The binder covers the N-terminal stretch of a bacterial antibiotic acetyltransferase, a surface of short strands and loops that offers backbone hydrogen bonds and several hydrophobic side chains.

Target sequence: MGKFCSISDKVTIFLGGEHRSDWVTTYPFNVLLNEYSGIQGHPKSKGNVTIGNDVWIDSGVTILSGVEIGDGAVIGAHSLVSKDVPPYAIAAGNPAKIIKYRFEQPFIHRLLEIKWWDWKLSEIEKAIPLLLNQDIEEFLNYAEK

Starting minibinder, 63 residues: MLYLTAEQSKALEKLLDKYSHIKSITISNEGKELIIELEDGRKRAYKIDDKGFIDPKSSRILD

Here is the predicted structure of the unmutated complex.
Amino acid sequence: MGKFCSISDKVTIFLGGEHRSDWVTTYPFNVLLNEYSGIQGHPKSKGNVTIGNDVWIDSGVTILSGVEIGDGAVIGAHSLVSKDVPPYAIAAGNPAKIIKYRFEQPFIHRLLEIKWWDWKLSEIEKAIPLLLNQDIEEFLNYAEK
Amino acid sequence: MLYLTAEQSKALEKLLDKYSHIKSITISNEGKELIIELEDGRKRAYKIDDKGFIDPKSSRILD
């Protein structure tokens, strides 16, 4: 999970536990009965969840396994995230869909080049007045010097 | 609410590394607890303080 994320109450992130609906049974006999523990593949995981930097996950969100949430993304309250969320997208709903982007694409590309979350803490602190501001171009001009 | 600085992000990863076969993690109790559920159904709770930081020594077993 990346840096400078804010994760609200009632958020659940799944890392595993997906039963097989494509097998004859959904019941995990192999997990519950030692004599069958050699049968593998139930439950499955679609892989780890990757959450980038500067991500805000609002209240009651569920994130399924194998999802990648890009840097700067926002997930609206009570959403089910079953697919990847691009950087700086605002996604919401059940299932979650992209509503819009936080900034125009040229600004997003500049933010992803700058990666302010990777700066030394002292440099981040100097930039806080510009980070806590709506003037994205002022911040980008400062950062790109 | 859980707030991740660079140090807290690493601390969370280190905390999760203590457990094999994690099914899910959940923020609960009005943002004051992190619940780790294992694939076998066992649950562990950790306190999240008023600054949004996890206390790794606050583990509590849930039923």

The binder's first strand pairs with target Phe4, Cys5 and Ile7, its second runs along target Lys10 to Gly16, and the helix between them meets target Met1. All structures and binding changes here are computed predictions, not measurements. Each round is compared with the parent, the best design so far.

## Round 1: Ile27Met

Problem: What does Ile27Met do to binding?

Solution: It impairs predicted binding. In the binder's second strand, Ile27 rests against target Ser8 and Asp9 and forms backbone hydrogen bonds with Lys10 and Val11. Methionine keeps these and reaches target Ile7, while binder Ser9 gains target Lys3. The added contacts may not repay the loss of a β-branched side chain, which favors strand geometry.

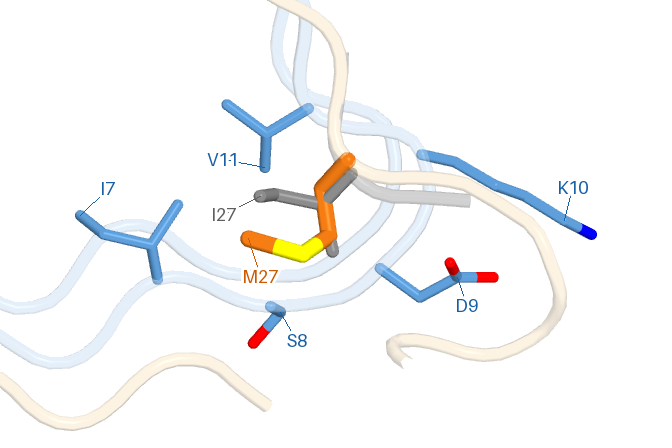
Ile27Met beside target Ile7 to Val11, with the old side chain gray, the new one orange and target residues blue. Dashes in these pictures mark polar contacts in a single prediction; the text goes by what most predictions agree on, which may be fewer bonds.

## Round 2: Met1Leu

Problem: How does the Met1Leu variant bind compared with the parent?

Solution: It is predicted to bind more weakly. The binder's terminal methionine lies across target Ser6, Ile7 and Ser8, whereas leucine retains only Ser8. A longer, flexible chain seems to follow this surface better.

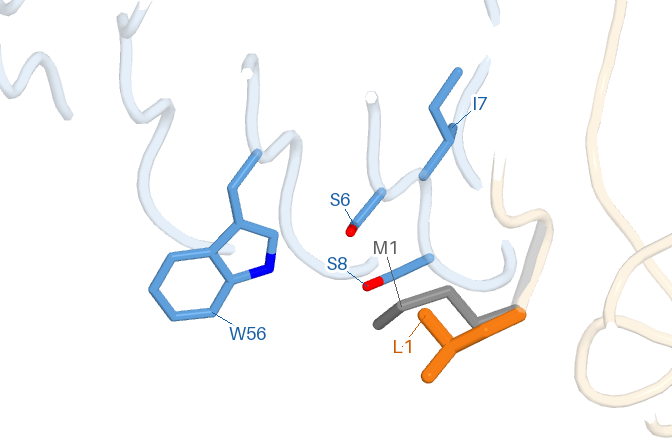
Met1Leu with target Ser6, Ile7, Ser8 and Trp56.

## Round 3: Ile27Leu + Glu30Leu

Problem: Does Ile27Leu + Glu30Leu gain or lose affinity?

Solution: It loses predicted affinity. Leu27 keeps the old contacts and adds target Ile7, and loop residue 30 still bonds to target Asp9 through its backbone. Losing β-branching at 27 could be responsible, but so could making the loop more hydrophobic.

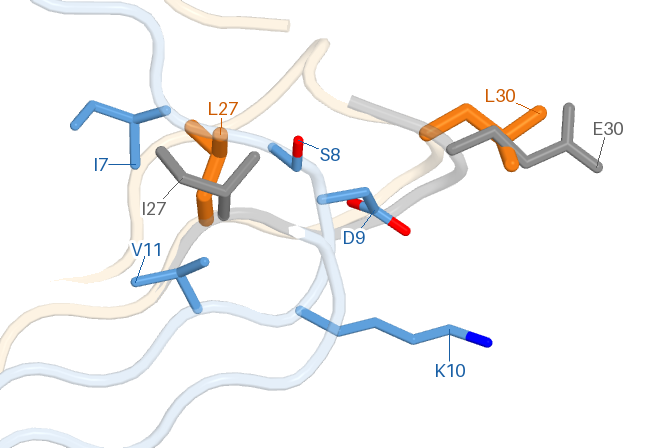
Ile27Leu + Glu30Leu with target Ile7 to Val11.

## Round 4: Leu2Gly + Ile27Leu

Problem: How does Leu2Gly + Ile27Leu affect binding?

Solution: Modelled binding suffers. In the first strand, glycine keeps the backbone bond to target Ile7 but has no side chain to lay against it, and binder Met1 loses its contacts. Leu27 trades target Ser8 for Ile7. Glycine may loosen the binder's N-terminus, though the two effects cannot be separated.

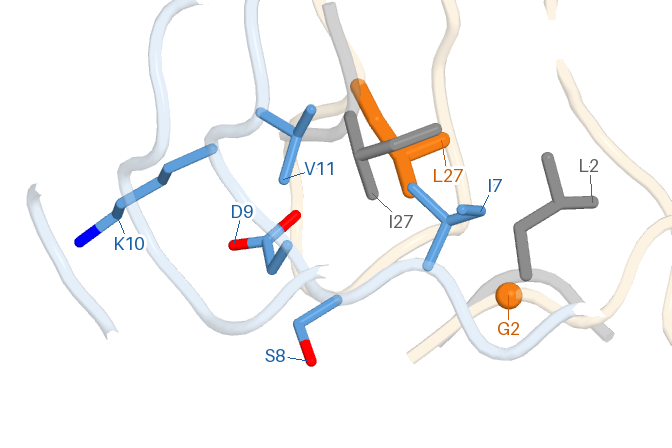
Leu2Gly + Ile27Leu with target Ile7 to Val11.

## Round 5: Leu4Ile

Problem: How does the Leu4Ile variant compare with the parent?

Solution: It is expected to bind about as well, and the parent stays. Either isomer in this first-strand position touches target Met1 and Cys5 and pairs with the backbone of Phe4 and Cys5, which probably explains the tolerance. Binder Ile25 shifts its packing from target Ile13 to Leu15.

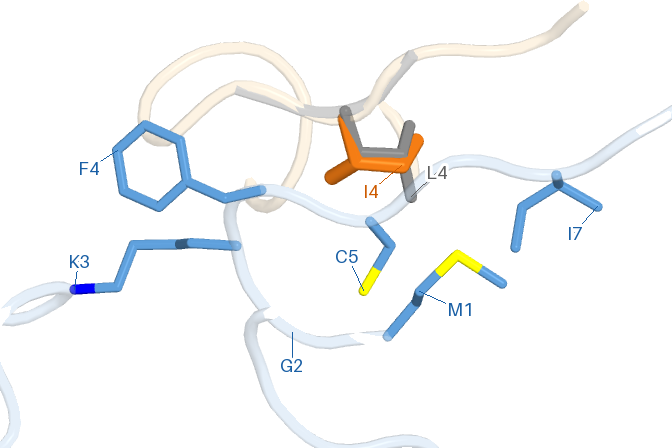
Leu4Ile with target Met1 to Cys5 and Ile7.

## Round 6: Met1Tyr + Ile27Trp

Problem: Does affinity rise or fall with Met1Tyr + Ile27Trp?

Solution: Predicted affinity falls sharply. Tyr1 gives up target Ser6 and Ile7, meets Trp56, and hydrogen-bonds to Trp56 and Asp58. Trp27 keeps its backbone bonds but leaves target Ser8 and Asp9 for Met1, Ile7, Val11 and Ile13. Binder Asn29 gains a backbone bond to target Asp9, while binder Leu2 stops packing against Ile7. Either bulky ring may disturb the original fit despite the new contacts.

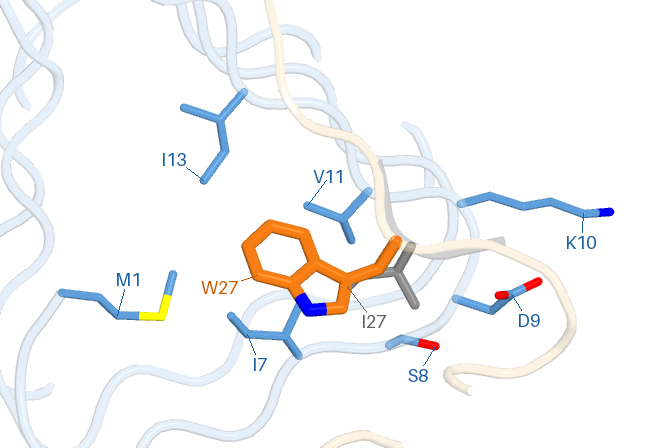
Ile27Trp with target Met1, Ile7 to Val11 and Ile13.

## Round 7: Leu2Ile + Tyr3Ile

Problem: What does Leu2Ile + Tyr3Ile do to binding?

Solution: It weakens computed binding. Ile2 holds the backbone bond to target Ile7 but loses the side-chain contact. Tyr3 lies against target Ser6, whereas Ile3 only grazes Cys5 and Ser6. Binder Ile27 also loses target Ser8. Isoleucine suits strands, but that apparently cannot offset the lost packing.

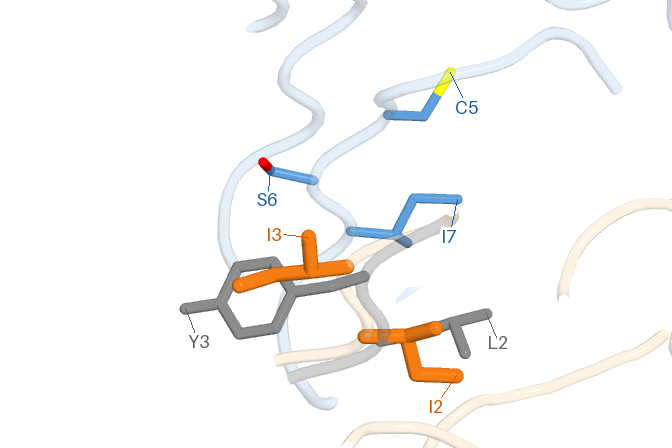
Leu2Ile + Tyr3Ile with target Cys5, Ser6 and Ile7.

## Round 8: Glu30Asn + Glu39Asp

Problem: How tightly does Glu30Asn + Glu39Asp bind relative to the parent?

Solution: Predicted binding is similar, and neither loop replacement is kept. Asn30 preserves the backbone bond to target Asp9. The shorter Asp39 loses the hydrogen bond to target Gly17, and binder Ser9 picks up target Lys3. The Gly17 bond appears dispensable here.

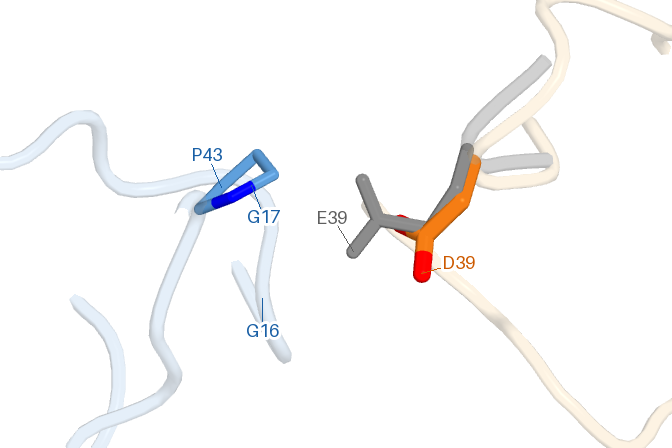
Glu39Asp with target Gly16, Gly17 and Pro43.

## Round 9: Arg44Lys

Problem: Does Arg44Lys gain or lose affinity?

Solution: Neither; predicted affinity is roughly conserved, and the parent stays. This fourth-strand position remains positively charged and makes no lasting target contact with either residue. Binder Ser9 again gains target Lys3, without evident benefit.

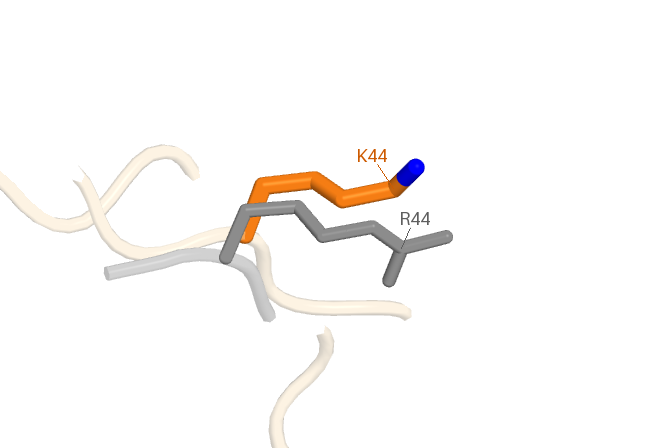
Arg44Lys, with no target residue near enough to draw.

## Round 10: Leu12Ile + Ile27Ala

Problem: How does Leu12Ile + Ile27Ala affect binding?

Solution: It impairs modelled binding. In the helix, Ile12 loses leucine's contact with target Met1. Ala27 keeps the backbone pairing but no longer reaches target Ser8 and Asp9, although binder Asn29 gains a backbone bond to Asp9. Either loss of packing could explain the decline.

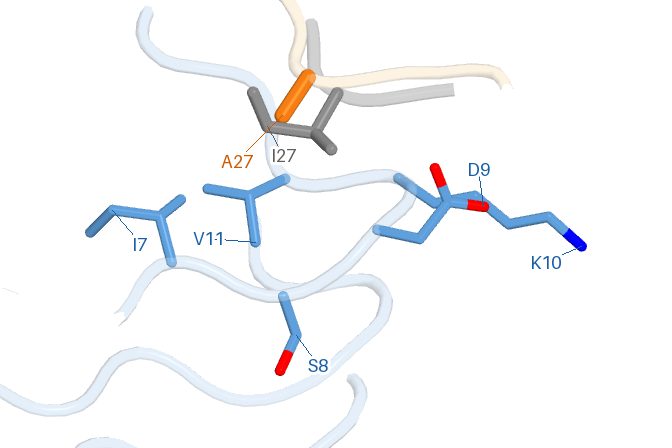
Ile27Ala with target Ile7 to Val11.

## Round 11: Leu2Asp

Problem: How does the Leu2Asp variant bind compared with the parent?

Solution: It is predicted to bind less tightly. Asp2 loses both the packing and the backbone bond with target Ile7, merely brushing Cys5 and Ser6, and binder Met1 loses its contacts too. New packing of binder Thr26 against target Thr12, and binder Ile27 against target Ile7, does not compensate. A charged residue with low strand propensity probably fits poorly opposite a hydrophobic strand residue.

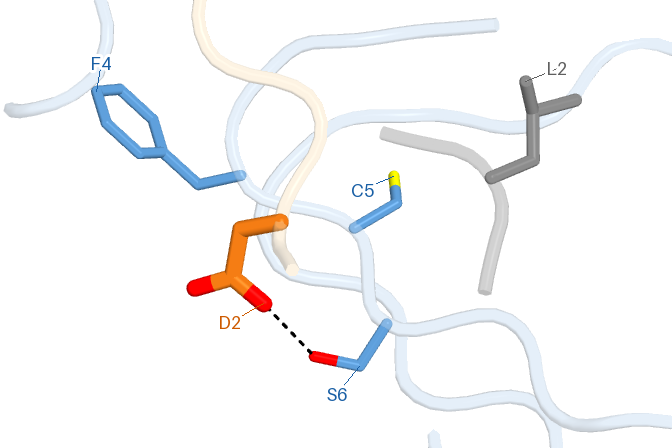
Leu2Asp, with the old binder laid onto the new pose, beside target Phe4, Cys5 and Ser6.

## Round 12: Glu13Asp

Problem: Does affinity rise or fall with Glu13Asp?

Solution: Predicted affinity rises, and this variant becomes the parent. Both acids hydrogen-bond from the helix to the backbone of target Met1, so the contacts alone do not explain the gain. Perhaps the shorter side chain gives up less freedom in making the bond.

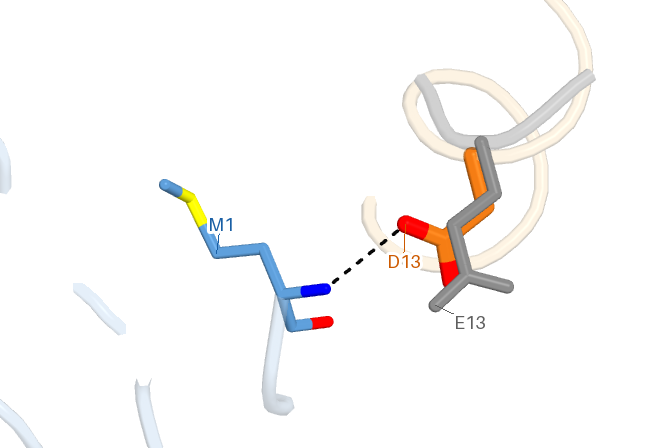
Glu13Asp with target Met1.

## Round 13: Thr5Asp + Ile27Val

Problem: What does Thr5Asp + Ile27Val do to binding?

Solution: It improves predicted binding, and both replacements join Asp13 in the parent. In the loop before the helix, Thr5 only skims target Phe4, while Asp5 settles against it. Val27 preserves isoleucine's contacts with target Ser8 to Val11 using a smaller, still β-branched side chain. Either change, or both, may supply the gain.

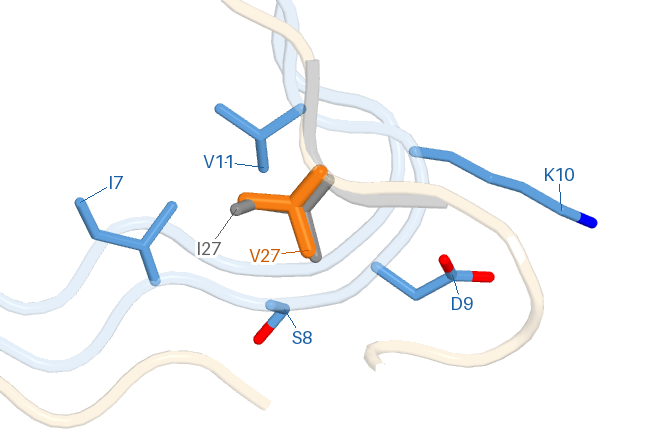
Ile27Val with target Ile7 to Val11.

## Round 14: Ser28Ala

Problem: How does the Ser28Ala variant compare with the new parent?

Solution: It is expected to bind much the same and is not kept. Either residue at this second-strand position scarcely meets target Asp9, so the hydroxyl seems to contribute little.

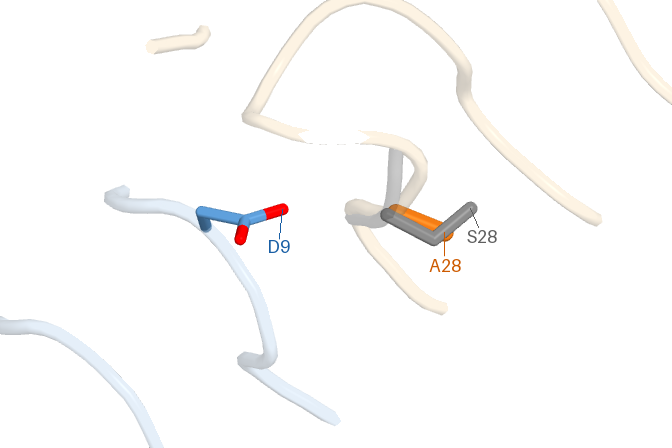
Ser28Ala with target Asp9.

## Round 15: Ile22Val

Problem: Does Ile22Val gain or lose affinity?

Solution: Neither; computed affinity holds about steady, and Ile22 stays. From the loop before the second strand, valine still reaches target Leu15, suggesting that the smaller hydrophobic group suffices.

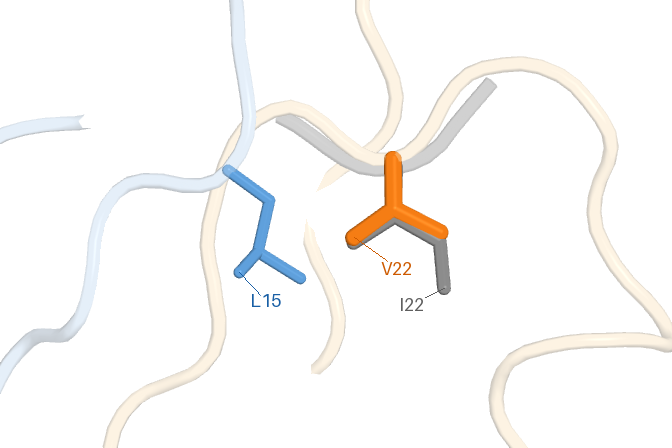
Ile22Val with target Leu15.

## Round 16: Asp40Ser

Problem: How does Asp40Ser affect binding?

Solution: It has no clear predicted effect, and the parent stays. Neither residue in this loop engages the target steadily, which may be why removing the charge matters little.

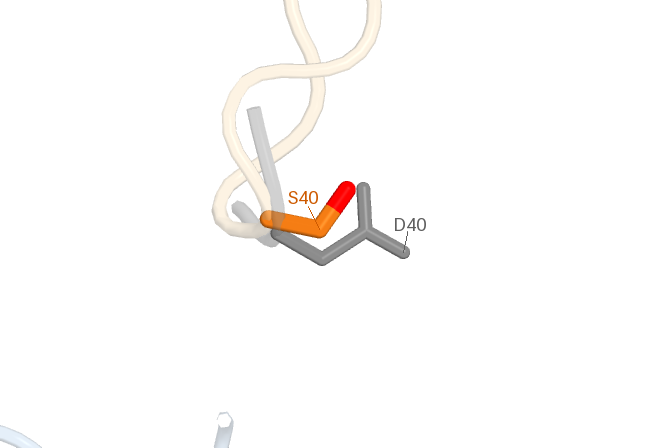
Asp40Ser, with no target residue near enough to draw.

## Round 17: Ser20Glu + Ile22Val

Problem: How tightly does Ser20Glu + Ile22Val bind relative to the parent?

Solution: It is predicted to bind about equally and is not carried forward. Loop position 20 has no persistent target contact before or after, and Val22 again maintains the contact with target Leu15.

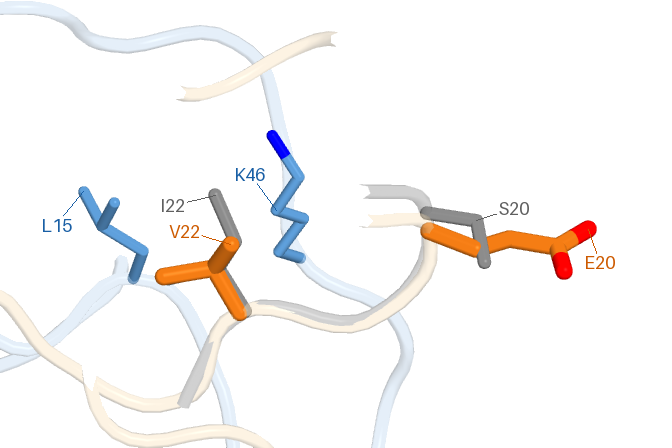
Ser20Glu + Ile22Val with target Leu15 and Lys46.

## What the target wants

The best design carries Thr5Asp + Glu13Asp + Ile27Val. Its interface is confidently modelled, and its predicted binding is far better than that of the start.

Final sequence: MLYLDAEQSKALDKLLDKYSHIKSITVSNEGKELIIELEDGRKRAYKIDDKGFIDPKSSRILD

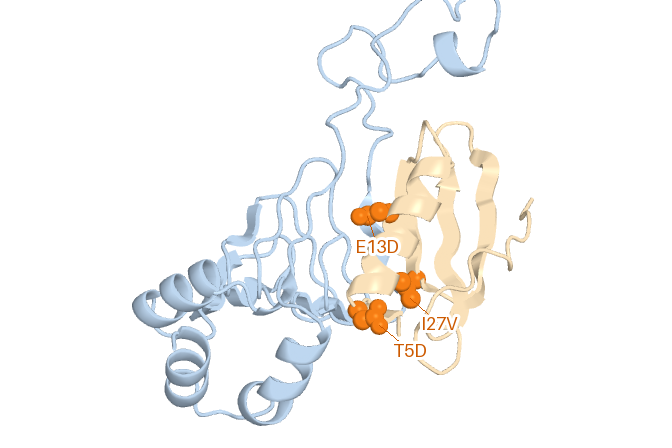
The final complex, with the target pale blue, the binder pale orange and the side chains that differ from the start as orange spheres.

The predictions favor two binder strands paired with the target's backbone, through positions 2 and 4 and positions 23, 25 and 27. Along target Ser6 to Ser8, they favor flexible Met1 and hydrophobic Leu2, and possibly aromatic Tyr3, whose replacement is tested only in a pair. Binder position 4 accepts leucine or isoleucine, and position 22 isoleucine or valine.

At binder position 27 they point to a medium-sized, β-branched side chain. Aspartate is preferred to glutamate at 13, facing target Met1, while Asp5 against target Phe4 is supported only together with Val27. The replacements tried at 28, 39, 40, 44 and 20 appear to matter little.

The predictions argue against aspartate at binder position 2, methionine at 27, and combinations that put large rings at 1 and 27 or strip packing from 2, 12 or 27. They do not reward extra contacts for their own sake, and favor side chains that preserve the fit of the paired strands.